Client: Which surface of the target, a NUMOD4 domain-containing protein from Klebsiella oxytoca, does this nanobody cover?
Target sequence: MTDEIWLEIEGFEGRYEISNFGRVRSVGRFVNMMRRNGIIGKKWKKEKILKTHTWGAPYPGIVLLSDDMKRHRKAIHQLVAKAFLPNPMGYLIVDHIDSNSHNARVDNLRWCTAGQNIEFAYQSGNRKLGKEHHFAKLPRNESGFCQKE
Starting nanobody: EVQLVESGGGLVQPGGSLRLSCAASGVTASNGLMGWFRQAPGKGREFVATHKDQGYGVRTNYADSVKGRFTISRDNAGNSVYLQMNSLRAEDTAVYYCLFFQRDPSDPGKVYSYWGQGTQVTVSS

Predicted complex (target, then binder):
Amino acid sequence: MTDEIWLEIEGFEGRYEISNFGRVRSVGRFVNMMRRNGIIGKKWKKEKILKTHTWGAPYPGIVLLSDDMKRHRKAIHQLVAKAFLPNPMGYLIVDHIDSNSHNARVDNLRWCTAGQNIEFAYQSGNRKLGKEHHFAKLPRNESGFCQKE
Amino acid sequence: EVQLVESGGGLVQPGGSLRLSCAASGVTASNGLMGWFRQAPGKGREFVATHKDQGYGVRTNYADSVKGRFTISRDNAGNSVYLQMNSLRAEDTAVYYCLFFQRDPSDPGKVYSYWGQGTQVTVSS
């Protein structure tokens, strides 16, 4: 049995964390507050478990705000796998072992190579610089097929 | 059997440095995540830093409150993890826990988490 463990979400450090149970929280932290006497004090901003939504997708997601106030839609199972599961082979797909796409617990997730559509989706959100903006071939001819049944 | 032993805690003045060590035994560590968490009195256990293989390299992540001051590293065998803590502040005072998180290589549906017993860090002011 594993306790709930909270890790930082890359790119959202100090604002959001993801758990091995597939929950997202805003981080508890002190924030500066101007007091009525003009002295700057600190107020504790309490952590909060955030709601997830599907928005028509087969799996739960969430919108996170970056420091520049941009909105970033994230799939919960992707956040869990990226935070908790090493991915030395650089696989792009996160598979649900029990085939229940609402079960984003880490023990139900694995990295895999199925499907070419992930390569396109991966590149749609990136920033390639100048002449370096070209698709590198991912190693897709290796073993390690994920179970699809 | 996995065991994690932390060391390197102690009392230090503000602005000082400490290096924490965590030795894991009973593991084949090649694909495990290792990291550090801390717990101050009256608070929950909070993330500090992690070290894991990701893609074609090592990924380290840090809590925002420690970025630029703390550095996580791991030995070549992957059985020990270290936390170099510089420019220490009173708010860094806590019990620091080492975490090892591993997917069972023979059963991908099983994951294990192991914690050390903790080492006290006190930054006196």

Consultant: It covers a patch of strand, helix and loop, with the target's hydrophobic Ile5, Leu7, Phe84 and Val106 bordered by its polar Glu10, Asn87 and Asp107. Numbering is sequential along each chain, not by an antibody scheme. All structures and binding effects here are computed, and none is measured.

Client: Each design builds on the best so far, the parent. Is L99I with S113T an improvement or a regression?

Consultant: A large predicted regression. In the binder's CDR3, Leu99 rests on the target's Ile5, while Ser113 grazes Thr2 and Ile5. The variant has no reliable pose. Both replacements branch near the backbone, which may fit poorly, but their effects cannot be separated here.

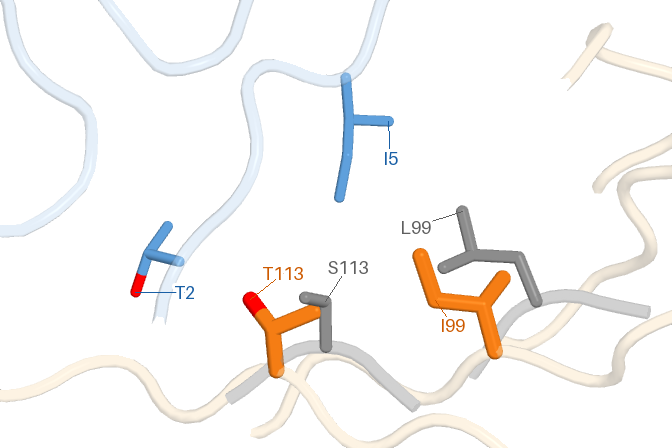
S113T and L99I beside the target's Thr2 and Ile5, with old side chains gray, new ones orange and target residues blue. These views use one predicted model apiece and draw its polar contacts as dashes; the text goes by what most predictions agree on, which may be fewer bonds.

Client: How would you estimate Y56N with L99Y?

Consultant: It likely impairs predicted binding severely. Tyr56 in CDR2 only brushes the target's Met89, whereas Leu99 packs against Ile5. No dependable pose emerges. A bulky tyrosine may crowd position 99, though Asn56 could contribute.

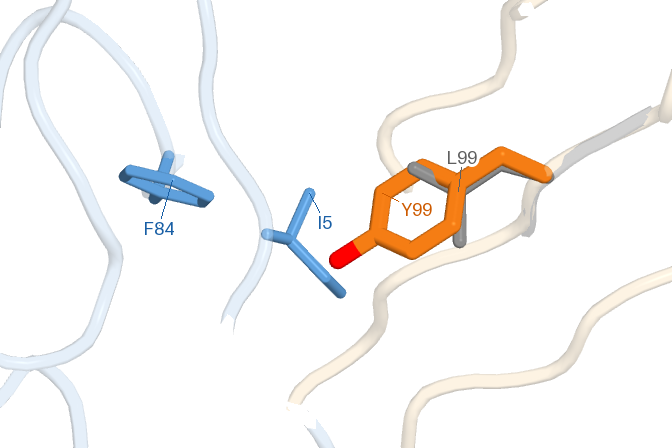
L99Y overlaid on the parent's pose, with the target's Ile5 and Phe84.

Client: Is Q54E predicted to enhance binding?

Consultant: Yes, and it becomes the parent. Gln54 in CDR2 skims the target's Lys82, Leu85, Pro86, Asn87 and Trp111. Glu54 sits near the like-charged target Glu10, which does not explain a gain. The benefit may be indirect: the binder's Lys52 now packs against Pro86, and its Arg103 hydrogen-bonds to the target's Val106 backbone.

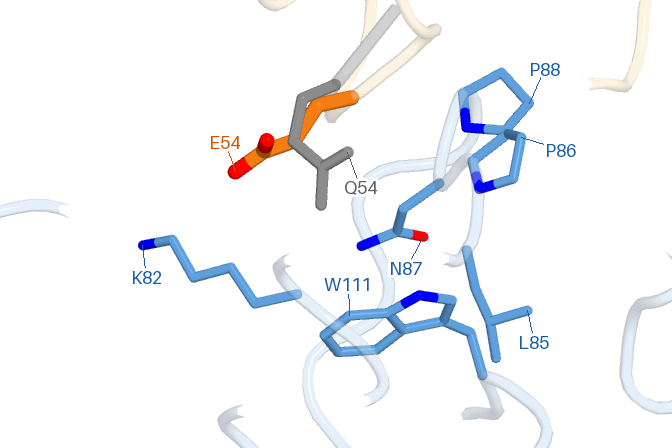
Q54E with the target's Lys82, Leu85, Pro86, Asn87, Pro88 and Trp111.

Client: Would L99V with Y114P be expected to raise or lower binding?

Consultant: Lower it sharply, by prediction. The parent's Leu99 meets the target's Ile5, while Tyr114 has no stable contact, and the variant cannot be placed with confidence. Valine may be too short, or proline may distort the base of CDR3.

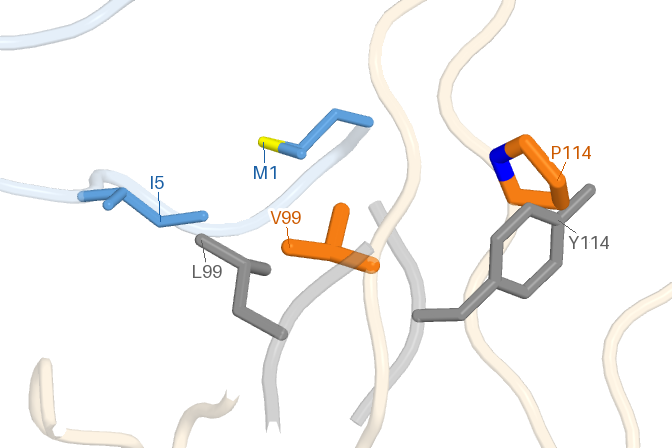
L99V and Y114P with the target's Met1 and Ile5.

Client: Is S106K with S113P a step forward or back?

Consultant: A predicted step back. The binder's Ser106 grazes the target's Glu149, but lysine finds no lasting partner. Pro113 packs against the target's Thr2 and Ile5, where serine only brushed Ile5, yet Arg103 loses its bond to the target's Val106 backbone. Either replacement might be reshaping CDR3.

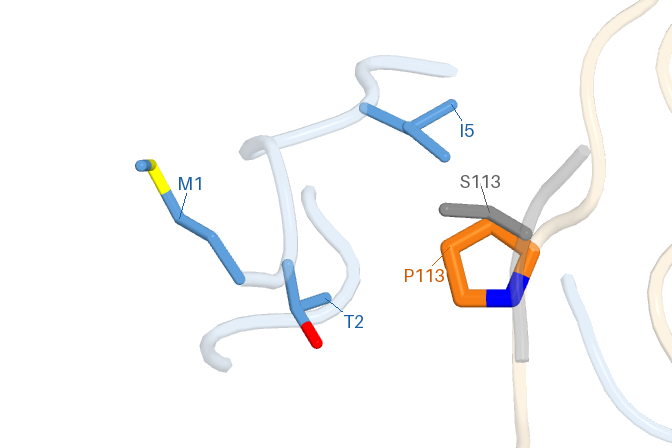
S113P with the target's Met1, Thr2 and Ile5.

Client: What is your estimate for F101Y with Y114H?

Consultant: It is expected to impair binding heavily. Phe101 in CDR3 nestles among the target's Ile5, Asn20, Phe84 and Val106, while Tyr114 has no regular partner. The pose becomes uncertain. A hydroxyl may be costly in that mostly greasy pocket, but His114 is not cleared.

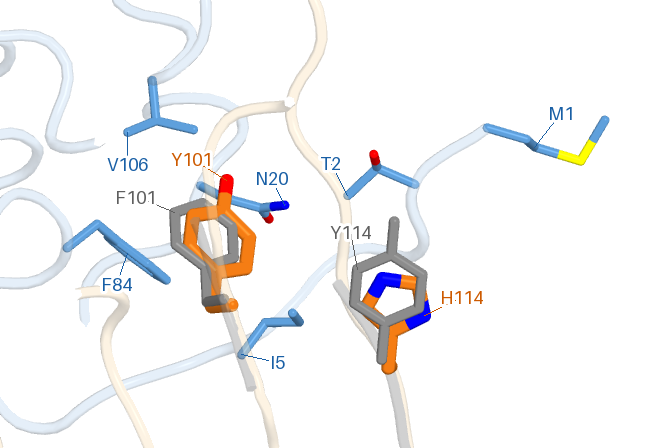
F101Y and Y114H with the target's Met1, Thr2, Ile5, Asn20, Phe84 and Val106.

Client: Does V111I strengthen modelled binding?

Consultant: No, it reduces predicted binding. The binder's Val111, in CDR3, packs against the target's Val106 and Asp107, and isoleucine keeps only Asp107. The extra carbon seems poorly accommodated in this parent.

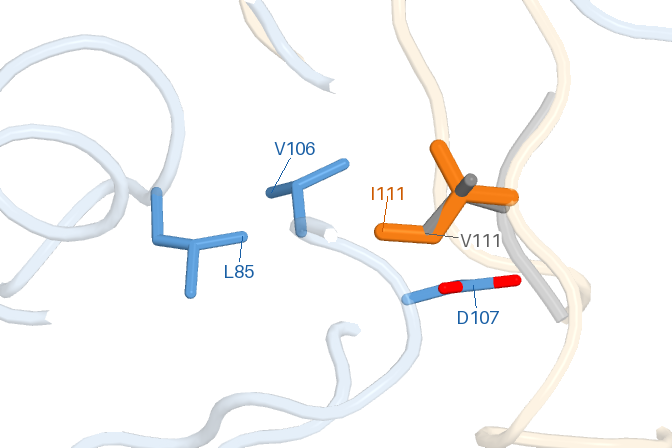
V111I with the target's Leu85, Val106 and Asp107.

Client: Should L99G send predicted binding up or down?

Consultant: Far down, most likely. Glycine removes the side chain that covers the target's Ile5, and no credible pose remains. This lone replacement suggests that Leu99 supports the interface, the binder's own fold, or both.

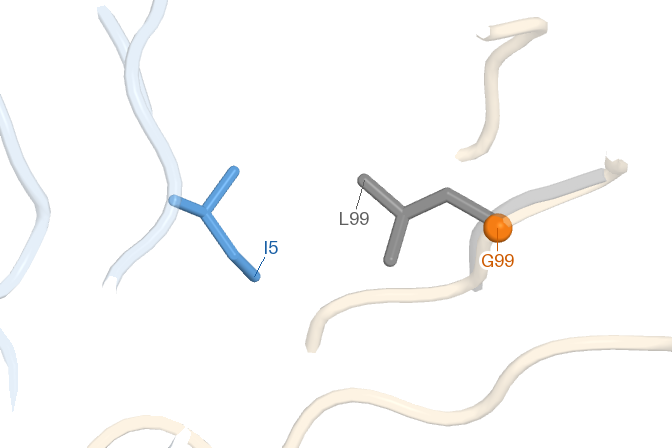
L99G overlaid on the parent's pose, with the target's Ile5.

Client: Is G55A with F101L an improvement or a regression?

Consultant: A predicted improvement, and both carry forward. Ala55 keeps glycine's backbone hydrogen bond with the target's Asn87 and may stiffen CDR2. Leu101 retains the target's Phe84 but gives up Ile5, Asn20 and Val106, while the binder's Thr50 gains Leu7. A smaller hydrophobe may let the surfaces settle, but neither replacement can take sole credit.

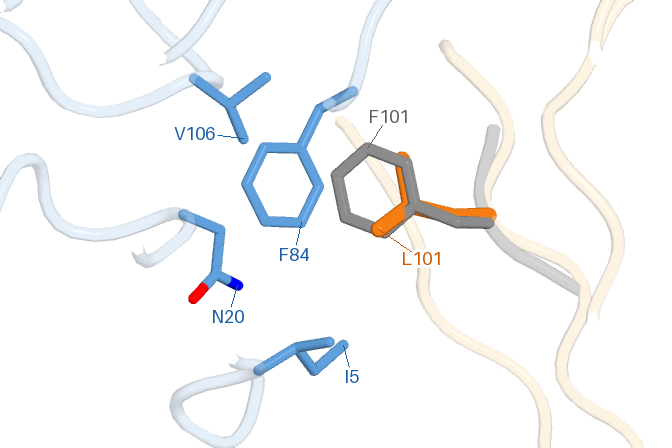
F101L with the target's Ile5, Asn20, Phe84 and Val106.

Client: Does R103Y improve, impair or maintain computed binding?

Consultant: It likely impairs it greatly. Arg103 in CDR3 hydrogen-bonds to the target's backbone at Val106, Asp107 and Leu109. Tyrosine instead leans on Leu85 and Ser143. The binder's Pro105 gains Glu142, but its Leu33, Thr50 and Lys52 lose Phe84, Leu7 and Ala83 respectively. A ring apparently cannot replace arginine's spread of hydrogen-bond donors.

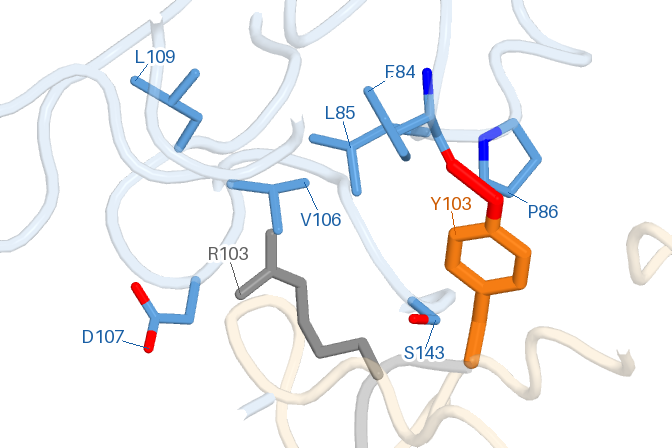
R103Y with the target's Phe84, Leu85, Pro86, Val106, Asp107, Leu109 and Ser143.

Client: Is L33I with L101D expected to enhance binding?

Consultant: No, predicted binding falls steeply. Leu33 in CDR1 and Leu101 both press on the target's Phe84, and the variant has no trustworthy pose. Burying aspartate against an aromatic ring is probably costly, and isoleucine's shape may also hurt.

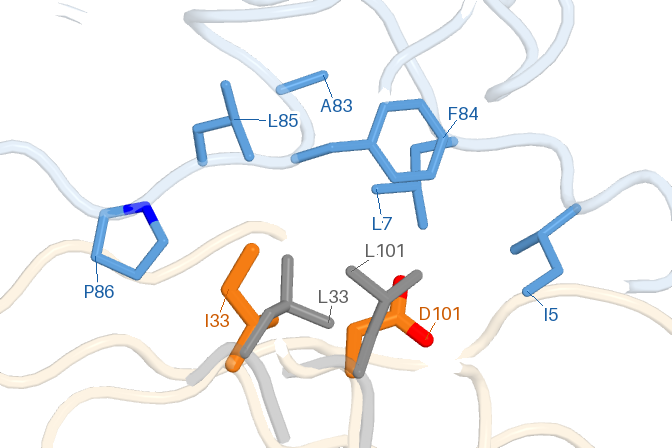
L33I and L101D overlaid on the parent's pose, with the target's Ile5, Leu7, Ala83, Phe84, Leu85 and Pro86.

Client: Would S113T alone be expected to raise or lower it?

Consultant: Neither; predicted binding stays about level, so the parent stands. Serine skims the target's Thr2, Asp3 and Ile5. Threonine packs against Ile5, while the binder's Lys67 loses Glu13. This points to L99I as the trouble in their earlier pairing, although the parent has since changed.

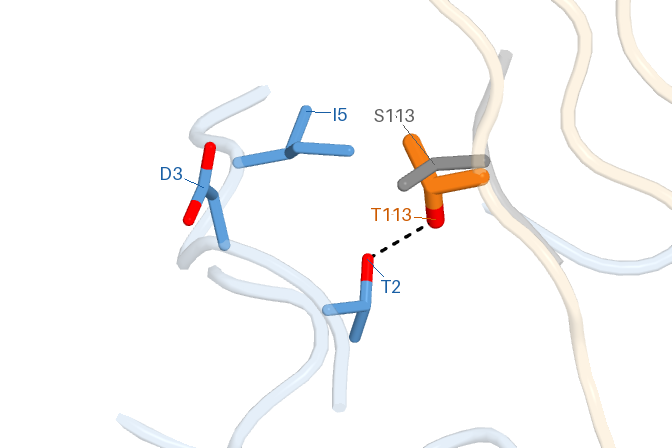
S113T with the target's Thr2, Asp3 and Ile5.

Client: Is D53G better or worse than the parent?

Consultant: Far worse, by prediction. Asp53 in CDR2 forms a backbone-to-backbone hydrogen bond with the target's Asn87. Glycine loses it and the binder shifts: Tyr56 engages the target's Phe84 and Pro86, but Leu33 leaves Phe84, and framework Phe37 and Phe47 leave Leu7. Glycine could make the same bond, so the cause may be a looser loop.

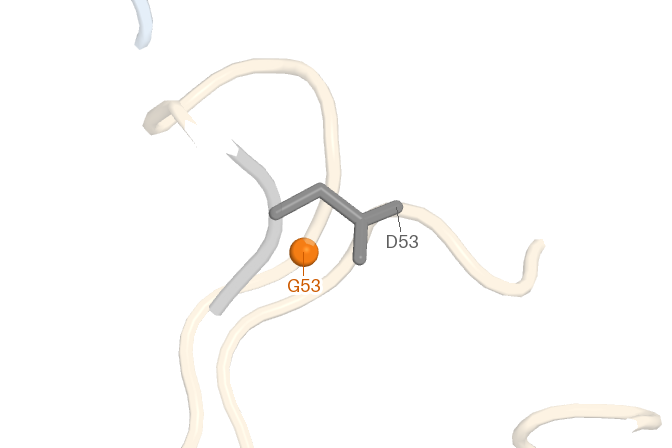
D53G with the parent overlaid on the new pose, and no target residue near enough to draw.

Client: How would you estimate L33W with S113Y?

Consultant: It likely impairs modelled binding badly. Trp33 extends from leucine's partner, the target's Phe84, to Ala83, Leu85 and Pro86. Tyr113 turns a light touch into packing against Thr2, Ile5 and Asn20, with a hydrogen bond to Asn20. The binder's Ala55 gains Pro88, but Thr50 loses Leu7, and Lys52 loses Ala83 and its bond to the Lys82 backbone. The added bulk may pry CDR2 out of place.

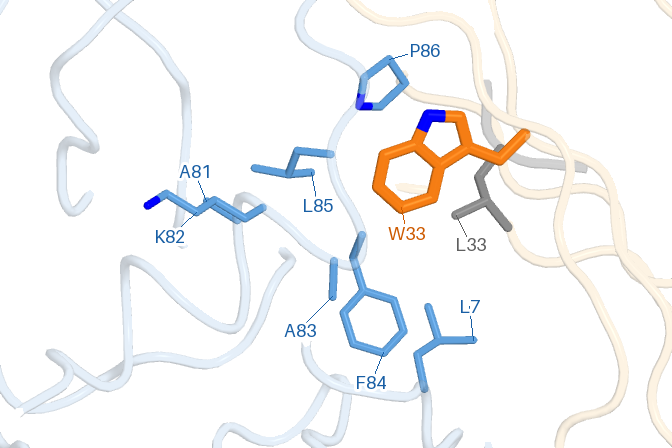
L33W with the target's Leu7, Ala81, Lys82, Ala83, Phe84, Leu85 and Pro86.

Client: Does V111F strengthen computed binding?

Consultant: No, predicted binding is essentially unaltered, and the parent stays. Phenylalanine keeps valine's packing against the target's Val106 and Asp107 and adds Leu85. However, the backbone hydrogen bond to Asp107 disappears, and the binder's Lys52 loses Ala83. Gains and losses seem to cancel.

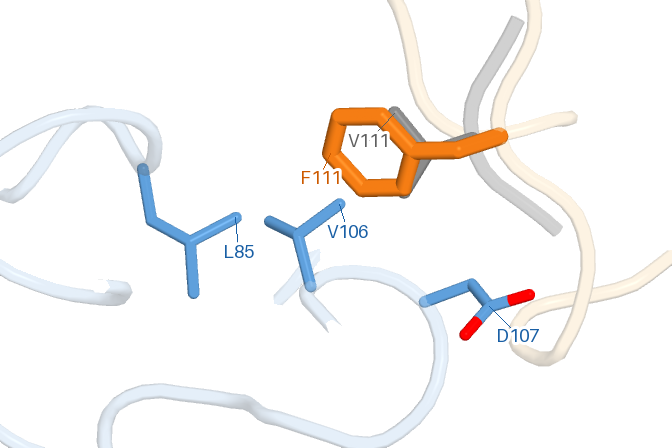
V111F with the target's Leu85, Val106 and Asp107.

Client: Would V111I be predicted to raise or lower binding on this parent?

Consultant: Raise it greatly, most likely, and it is kept. Isoleucine lacks valine's backbone bond to the target's Asp107, but holds Val106 and Asp107 and reaches Met1. In the framework, Asp64 gains the target's Gly14 and Trp115 hydrogen-bonds to Asp3. The same replacement fared worse before G55A and F101L, so perhaps the smaller Leu101 leaves it room.

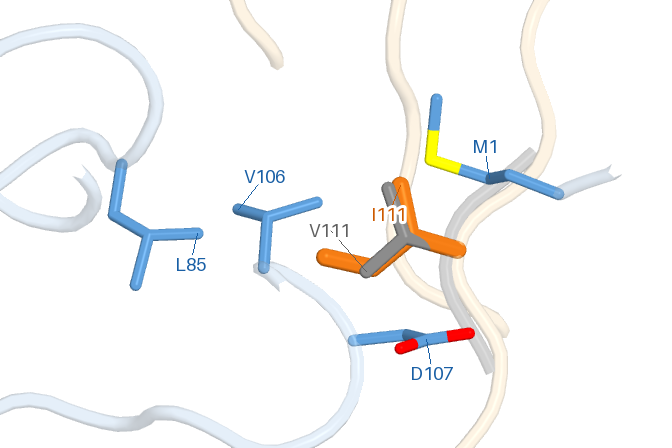
V111I with the target's Met1, Leu85, Val106 and Asp107.

Client: Is L33I with L99Y an improvement or a regression?

Consultant: A large predicted regression. The binder adopts a different pose, where Ile33 has left the target's Phe84 and only grazes Leu7 and Ala83, and Tyr99 rests on Leu7 instead of Ile5. Both are still hydrophobic, so shape probably matters, though the blame cannot be divided.

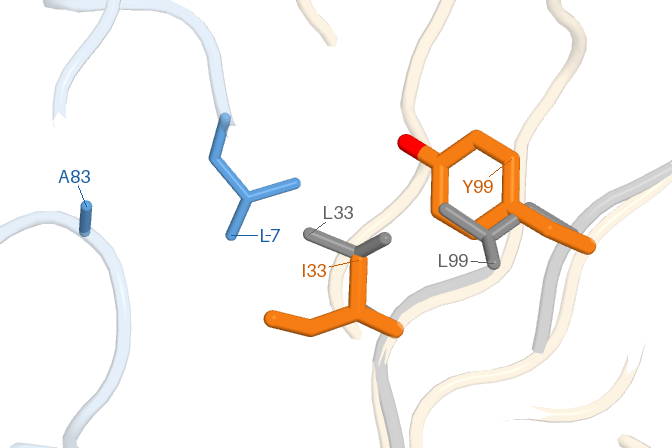
L33I and L99Y with the parent overlaid on the new pose, beside the target's Leu7 and Ala83.

Client: Which design is best overall?

Consultant: The one carrying Q54E, G55A, F101L and V111I. It is predicted to bind far better than the start, with a confidently modelled interface.
Its sequence: EVQLVESGGGLVQPGGSLRLSCAASGVTASNGLMGWFRQAPGKGREFVATHKDEAYGVRTNYADSVKGRFTISRDNAGNSVYLQMNSLRAEDTAVYYCLFLQRDPSDPGKIYSYWGQGTQVTVSS

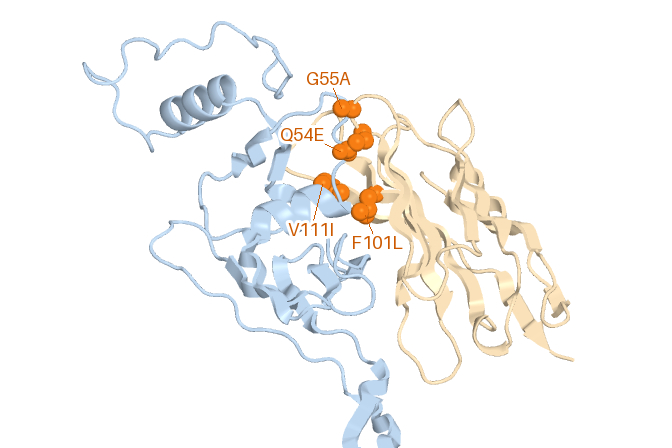
The whole final complex, with the target pale blue, the binder pale orange and side chains that differ from the start as orange spheres.

Client: What does this target want from a binder?

Consultant: The predictions favor a well-fitted hydrophobic center: Leu99 on the target's Ile5, Leu33 and Leu101 on Phe84, and framework Phe37 and Phe47 over Leu7. Isoleucine suits binder position 111, against the target's Met1, Val106 and Asp107, but is favored only with Ala55 and Leu101 present.

Around that center, they favor the binder's Arg103 and Lys52 bonding to the target's backbone, and Asp53 and Ala55 pairing with the backbone of Asn87, with Glu54 between them. The binder's Arg59 and Lys67 form salt bridges with the target's Glu10 and Glu13, while its Ser113 and Trp115 hydrogen-bond to Asp3.

They disfavor glycine at binder positions 53 and 99, and tyrosine at 103. Every design replacing Leu33 or Leu99, or adding polarity at 101, also fares much worse, though mostly with a second replacement involved. Extra contacts are no guarantee of better predicted binding, especially when existing ones are displaced.